The target is the RNA polymerase sigma-70 factor from Chitinophagaceae.

Target sequence: MPNKKPHKSIKDLQRQIAVYEDETAYKELFFILFNSLTRFATGIVQSKEVAEEIVSDVFMGIWTDRAKLNAIDDLQLYIFIAVKNNSIRKAKQLHKRTTISIDEIDVNMESIYQNPEQRLISAESVSRIETAINHLPQRARLIFKLAKEDNMRYKDIATLLNISVKTVDNQLAIALKKITTALGAPFRKKS

Starting minibinder: ESRFAFPRKILMLFRELDMKSLGVPEEKQKEVEKKAQEIADNGEGMTVSEVWEEIERVVKEAA

Predicted starting complex, target first:
Amino acid sequence: MPNKKPHKSIKDLQRQIAVYEDETAYKELFFILFNSLTRFATGIVQSKEVAEEIVSDVFMGIWTDRAKLNAIDDLQLYIFIAVKNNSIRKAKQLHKRTTISIDEIDVNMESIYQNPEQRLISAESVSRIETAINHLPQRARLIFKLAKEDNMRYKDIATLLNISVKTVDNQLAIALKKITTALGAPFRKKS
Amino acid sequence: ESRFAFPRKILMLFRELDMKSLGVPEEKQKEVEKKAQEIADNGEGMTVSEVWEEIERVVKEAA
């Protein structure tokens, strides 16, 4: 039976890792963030295998430098920034480029979100949501996923992507409008 | 040839940490390493969490 215990907050895990060298907390932090970080990195390097290696290397560094983790104000944001920077560096090597724009980060939705438990939502509804998300402009899609799938605060998204909070707001408005339009029927039943 | 896209390095670190913390007897450590490597090599169709759960079970049984 899989572990059903609610995970500790990232701040609690951070303290357990830094102060007590708590191996369980370290593993929990990895499994909490791995899928999100891998999707994000894949959007930059365009290879799931390369993205997973980058995320793994960042987490190896977290363990190595664990005694210093408590000096970090927002560990989740720190890890996302480290993954972003390493992914951009790797992508420049793979594509022989000097710059990577956030507009080029292609975070496509994959069917991996369709597990048996999520199928309580109709397959038609899931398909419409995925299609609407995939039709978003790339910047709007990236910001939407960070905000809604990764639960990142707007100001942290702004910091991560080096854009204004106003830009984050505008892109989320674009995303929500397009998704609502794609999903909304004027005759929705109240249930 | 099958290629599995999951983070082998980090799972092997987790295995090593567990072997130390649980005190796996020295005479069992090579067997655990072999079994963990076989699980990682044959993880096609499994998530990273599923692969880790199998490796974790092997380490705990040896401790």
């Amino acid at each position: 039976m899989p572990n059903k215990k609610p995970h500790k907050s990232i701040k609690d895990l951070q303290r357990q890792i830094a102060v007590y060298e708590d191996e369980t907390a370290y593993k929990e932090l990895f499994f909490i963030l791995f899928n999100s970080l891998t999707r994000f990195a894949t959007g930059i390097v365009q290879s799931k295998e390369v993205a997973e290696e980058i995320v793994s290397d960042v987490f190896m560094g977290i363990w190595t430098d664990r005694a210093k983790l408590n000096a970090i104000d927002d560990l989740q944001l720190y890890i996302f920034i480290a993954v972003k920077n390493n992914s951009i560096r790797k992508a420049k090597q793979l594509h022989k480029r000097t710059t990577i724009s956030i507009d080029e980060i292609d975070v496509n939705m994959e069917s991996i979100y369709q597990n048996p438990e999520q199928r309580l939502i109709s397959a038609e509804s899931v398909s419409r949501i995925e299609t609407a998300i995939n039709h978003l402009p790339q910047r709007a899609r990236l910001i939407f996923k960070l905000a809604k799938e990764d639960n990142m605060r707007y100001k942290d998204i702004a910091t991560l992507l080096n854009i204004s909070v106003k830009t984050v707001d505008n892109q989320l408005a674009i995303a929500l409008k397009k998704i609502t339009t794609a999903l909304g029927a004027p005759f929705r039943k109240k249930s | 040839e099958s290629r599995f896209a999951f983070p082998r390095k980090i799972l092997m670190l987790f295995r090593e940490l567990d072997m130390k913390s649980l005190g796996v007897p020295e005479e069992k450590q090579k067997e655990v390493e072999k079994k963990a490597q076989e699980i990682a090599d044959n993880g096609e169709g499994m998530t990273v969490s599923e692969v880790w759960e199998e490796i974790e079970r092997v380490v705990k049984e040896a401790a």

All structures and binding effects here are computed predictions, not laboratory measurements.

The first mutant is K9R+F14L. In the binder's first helix, K9 forms salt bridges with target E53 and D57, while F14 rests against target Y26, K27, F30 and F31. If the binder undergoes both swaps, its complex with the target is predicted to form far less readily, so the starting design stays. No reliable binding arrangement emerges. Leucine may be too small to replace a ring among aromatic neighbours, but this pair cannot separate the two effects.

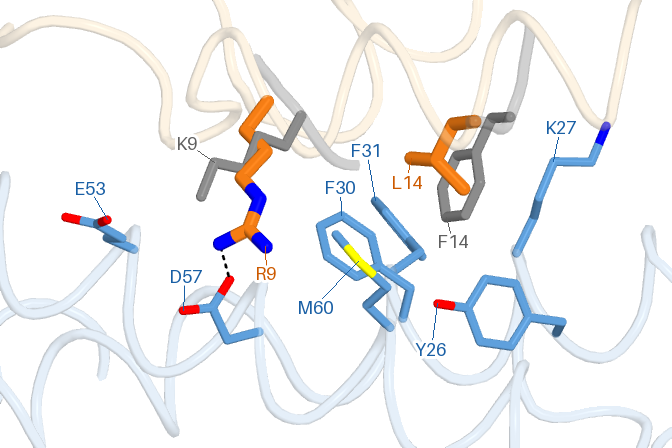
K9R+F14L with target Y26, K27, F30, F31, E53 and D57, showing old side chains in gray, new ones in orange and target residues in blue. Dashes in these pictures mark polar contacts in a single prediction; a bond that most other predictions lack is treated as absent in the text.

S49R changes a serine in the binder's third helix that only grazes target F31. Under this swap, predicted affinity goes up, and S49R is carried forward. The arginine lies against F31 and forms a salt bridge with target E28, probably helping through both its long hydrocarbon stem and its charged tip.

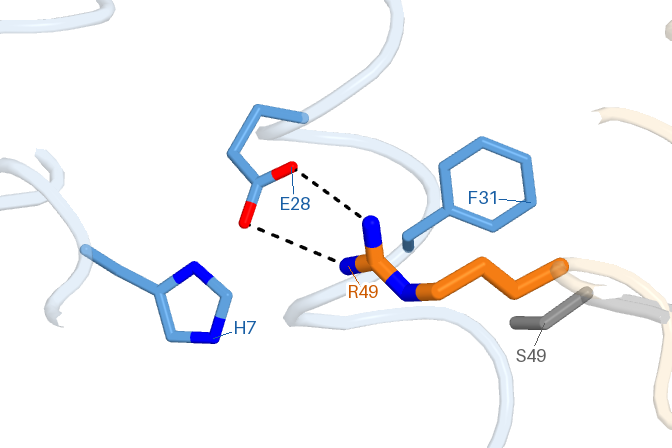
S49R with target H7, E28 and F31.

L17I alters a first-helix leucine that touches target E23, Y26 and W63. Owing to this swap, the modelled complex weakens relative to the best design so far, and leucine stays. Isoleucine meets the same residues, so the contacts do not explain the loss. Its branch next to the backbone may fit the helix less comfortably.

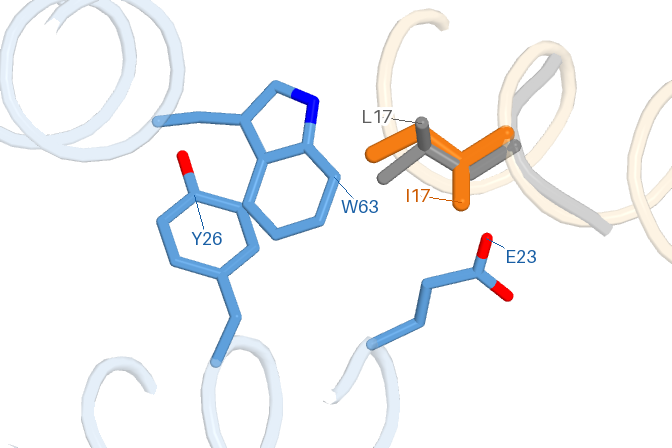
L17I with target E23, Y26 and W63.

D18Y+V48W replaces binder D18, which pairs with target K27, and third-helix V48, which sits against target F31 and F34. With both swaps, the complex is expected to form far less readily, and neither is kept. The binder has no dependable placement. Tryptophan may crowd the aromatic patch, though the lost charge pair could also matter.

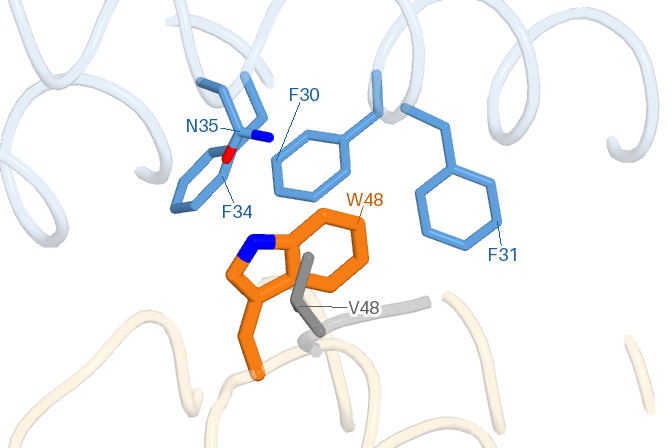
V48W with target F30, F31, F34 and N35.

F6I falls in the loop before the binder's first helix, where F6 leans on target E49 and E53. Under F6I, computed affinity drops sharply, and the swap is set aside. The binder's position becomes uncertain, perhaps because a side chain branching beside the backbone changes the loop's preferred shape.

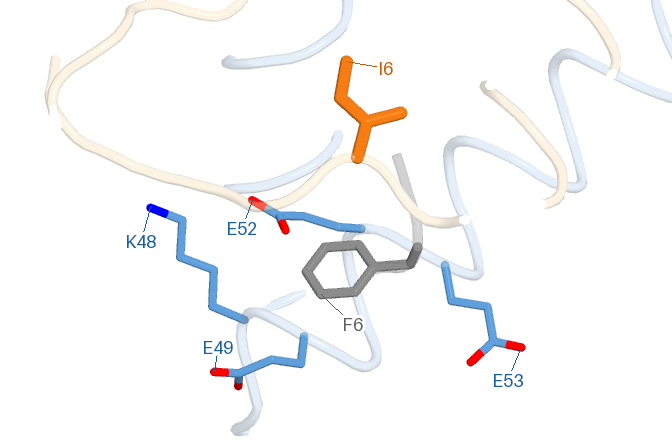
F6I, overlaid on the earlier design's pose, with target K48, E49, E52 and E53.

K9Y replaces the binder lysine that, in the best design so far, bridges to target D57. Owing to K9Y, the predicted complex weakens greatly, so lysine stays. No trustworthy contacts can be assigned. A rigid, neutral ring is presumably a poor substitute for a flexible positive charge beside an acidic surface.

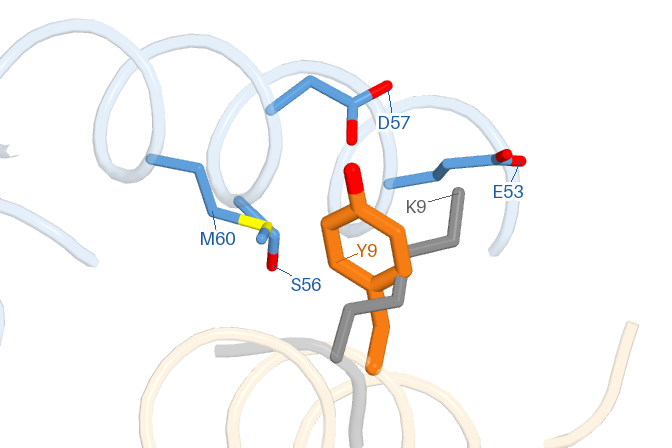
K9Y, overlaid on the earlier design's pose, with target E53, S56, D57 and M60.

F6T+S21N changes binder F6, against target E49 and E53, and first-helix S21, which hydrogen-bonds to target E23. If the binder takes both swaps, the complex is predicted to form much less readily, and both are dropped. The model finds no convincing fit. Threonine branches like isoleucine and may trouble the loop similarly, although S21N could share the blame.

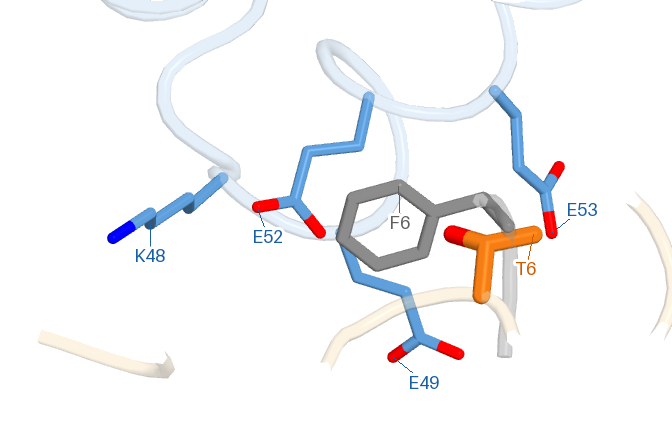
F6T with target K48, E49, E52 and E53.

F6P+F14M removes two binder rings, one beside target E49 and E53, the other among target Y26, K27, F30 and F31. Under this pair, predicted affinity falls steeply, and both phenylalanines stay. The bound arrangement is unresolved. Methionine may cover the aromatic patch poorly, or proline may redirect the loop.

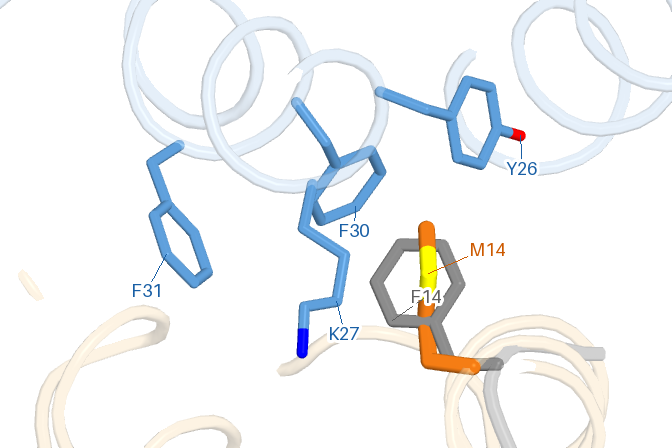
F14M with target Y26, K27, F30 and F31.

L17M returns to the binder leucine facing target E23, Y26 and W63. Owing to L17M, the modelled complex strengthens, and the swap joins S49R. Methionine keeps the same partners, while binder V48 gains contact with target F30 and binder S21 loses its hydrogen bond to target E23. A flexible, unbranched chain may settle against these rings better than leucine, with isoleucine fitting least well.

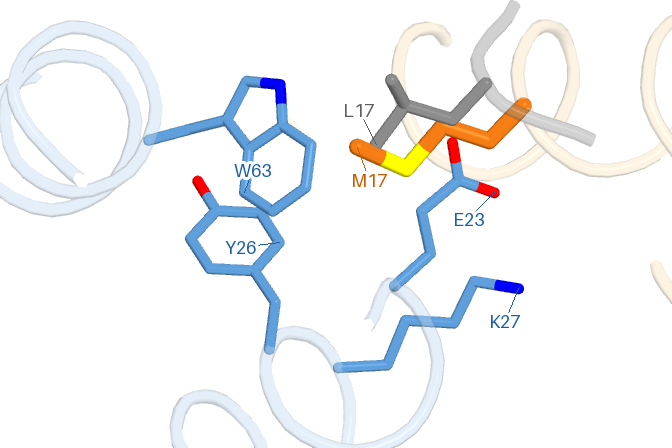
L17M with target E23, Y26, K27 and W63.

S2N+I10F alters binder S2, a loop residue that just brushes target E49, and first-helix I10, which nestles among target Y26, F30, S56, F59 and M60. With these swaps, the complex is expected to form far less readily, and neither is kept. No credible fit is found. Phenylalanine probably overfills this mostly hydrophobic pocket, though its effect is not isolated.

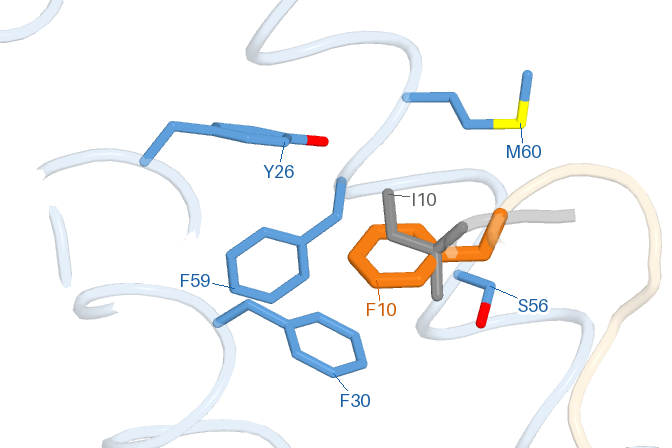
I10F with target Y26, F30, S56, F59 and M60.

V48S changes the binder valine now touching target F30, F31 and F34. Under V48S, computed affinity goes far down, so valine stays. The binder cannot be placed with confidence. A small polar serine likely offers the three rings too little hydrophobic surface.

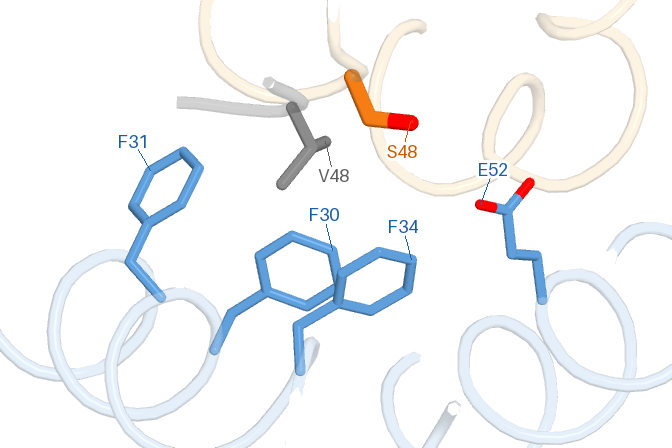
V48S with target F30, F31, F34 and E52.

F4N replaces a binder loop residue with no lasting target contact. Owing to F4N, the predicted complex weakens greatly, and the swap is dropped. Asparagine makes no lasting contact either, so the contacts leave this unexplained. F4 might support the loop's own shape.

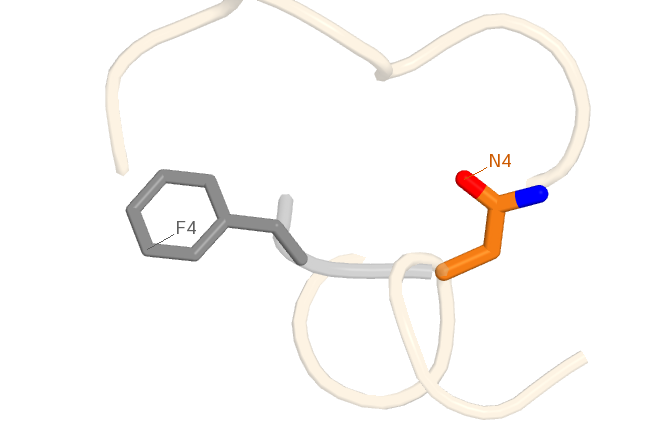
F4N, with the old binder overlaid on the new pose and no target residue near enough to draw.

F6P+P7V changes adjacent binder loop residues. In the best design so far, F6 only skims target E52, while P7 touches target F34 and E52. If the binder undergoes both swaps, the complex is predicted to form far more readily, and both are carried forward. P6 lies against target E49, E52 and E53, and V7 keeps the contact with F34. Binder K9 gains contact with target M60, while binder V48 loses target F30 and F31. Moving the rigid proline one place earlier may shape the loop to the target helix, though neither swap can take sole credit. Since P6 is acceptable here, F14M becomes the likelier culprit in F6P+F14M, unless P6 needs V7 beside it.

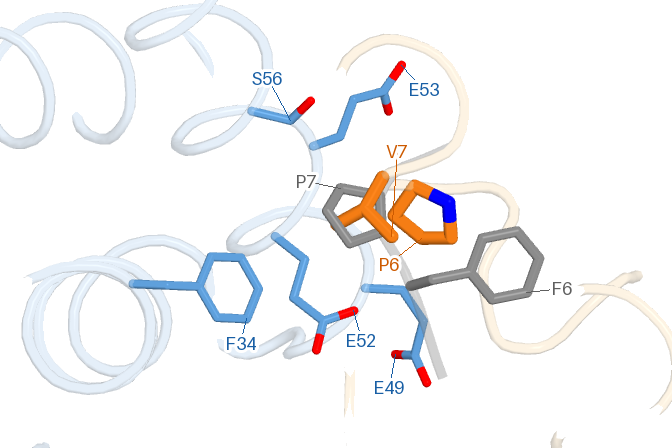
F6P+P7V, with the old binder overlaid on the new pose, beside target F34, E49, E52, E53 and S56.

K9R alone replaces the binder lysine that pairs with target D57 and touches target M60. Under K9R, predicted affinity holds about steady, and lysine stays. Arginine makes both contacts, suggesting that either long, positive side chain serves. This points to F14L as the trouble in the first mutant, although the surrounding design differs.

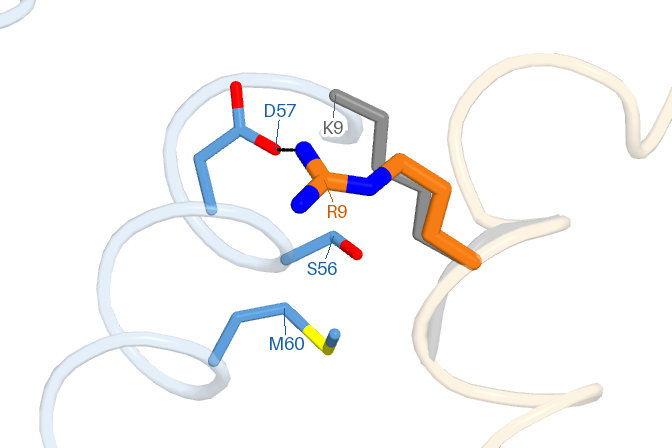
K9R with target S56, D57 and M60.

F14Y adds a hydroxyl to the binder ring lying among target Y26, K27, F30 and F31. Owing to F14Y, the modelled complex weakens severely, so phenylalanine stays. No reliable arrangement remains. The site may lack either room or a hydrogen-bond partner for the hydroxyl.

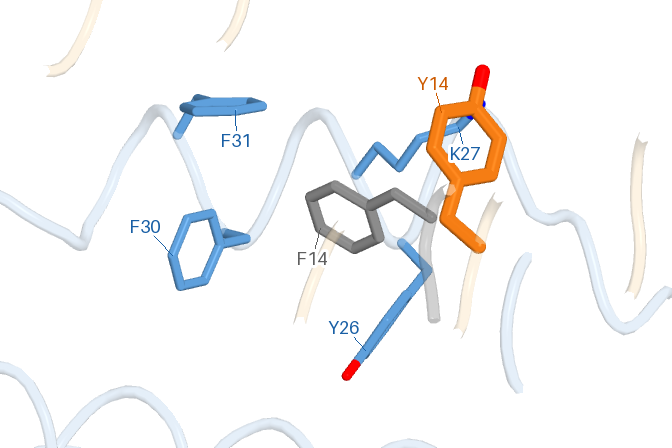
F14Y, overlaid on the earlier design's pose, with target Y26, K27, F30 and F31.

R15M changes a residue in the binder's first helix that has no persistent target contact. With this swap, the complex is expected to form about as readily, and arginine stays. Methionine also finds no steady partner, which probably explains the indifference.

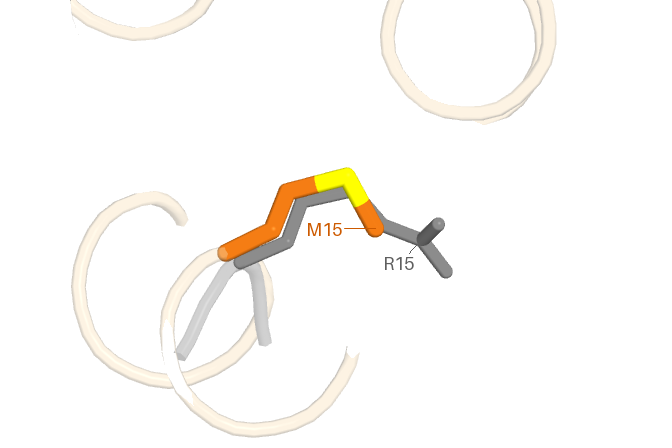
R15M, with no target residue near enough to draw.

D18S+R49Q alters binder D18, salt-bridged to target K27, and binder R49, which now just rests on target F31. Under this pair, computed affinity is roughly unchanged, and neither swap is adopted. S18 hydrogen-bonds to K27, Q49 still lies against F31, and binder M17 gains contact with K27. These replacements seem to compensate, so neither charge appears essential here.

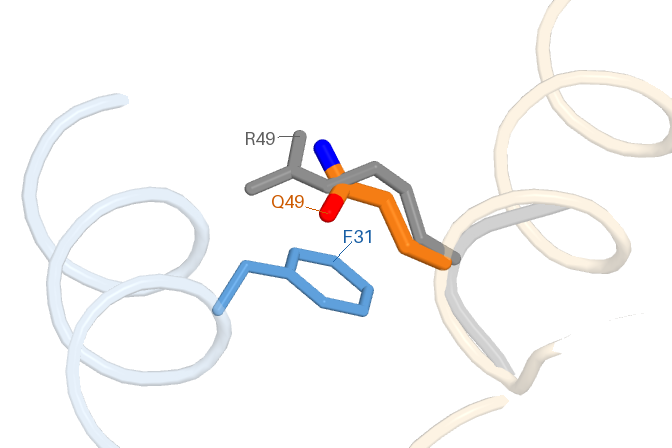
R49Q with target F31.

The best design overall carries F6P+P7V+L17M+S49R and is predicted to bind far better than the start.

Final sequence: ESRFAPVRKILMLFREMDMKSLGVPEEKQKEVEKKAQEIADNGEGMTVREVWEEIERVVKEAA

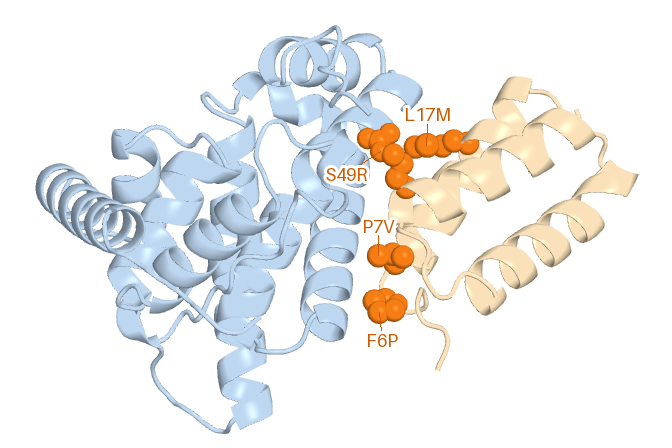
The whole final complex, with the target in pale blue, the binder in pale orange and side chains that differ from the start as orange spheres.

Against this target, the predictions favor a hydrophobic helix face, made of binder I10, L13, F14 and M17, covering target Y26, F30, F31, F59, M60 and W63. Of the residues tried, phenylalanine does best at position 14 and flexible methionine at 17. The binder's third helix extends the cover over target F31 and F34, with compact, nonpolar V48, a long side chain at 49, and W52.

Along the target's acidic helix, the predictions favor lysine or arginine at binder position 9, facing target D57, and a loop with P6 followed by V7. Binder R3 and D18 add salt bridges to target E52 and K27, respectively.

They disfavor polar replacements at binder positions 4, 14 and 48, tyrosine at 9, and branching beside the backbone at 6 and 17. Large rings at 10 and 48 are also suspect, though that evidence comes only from paired swaps.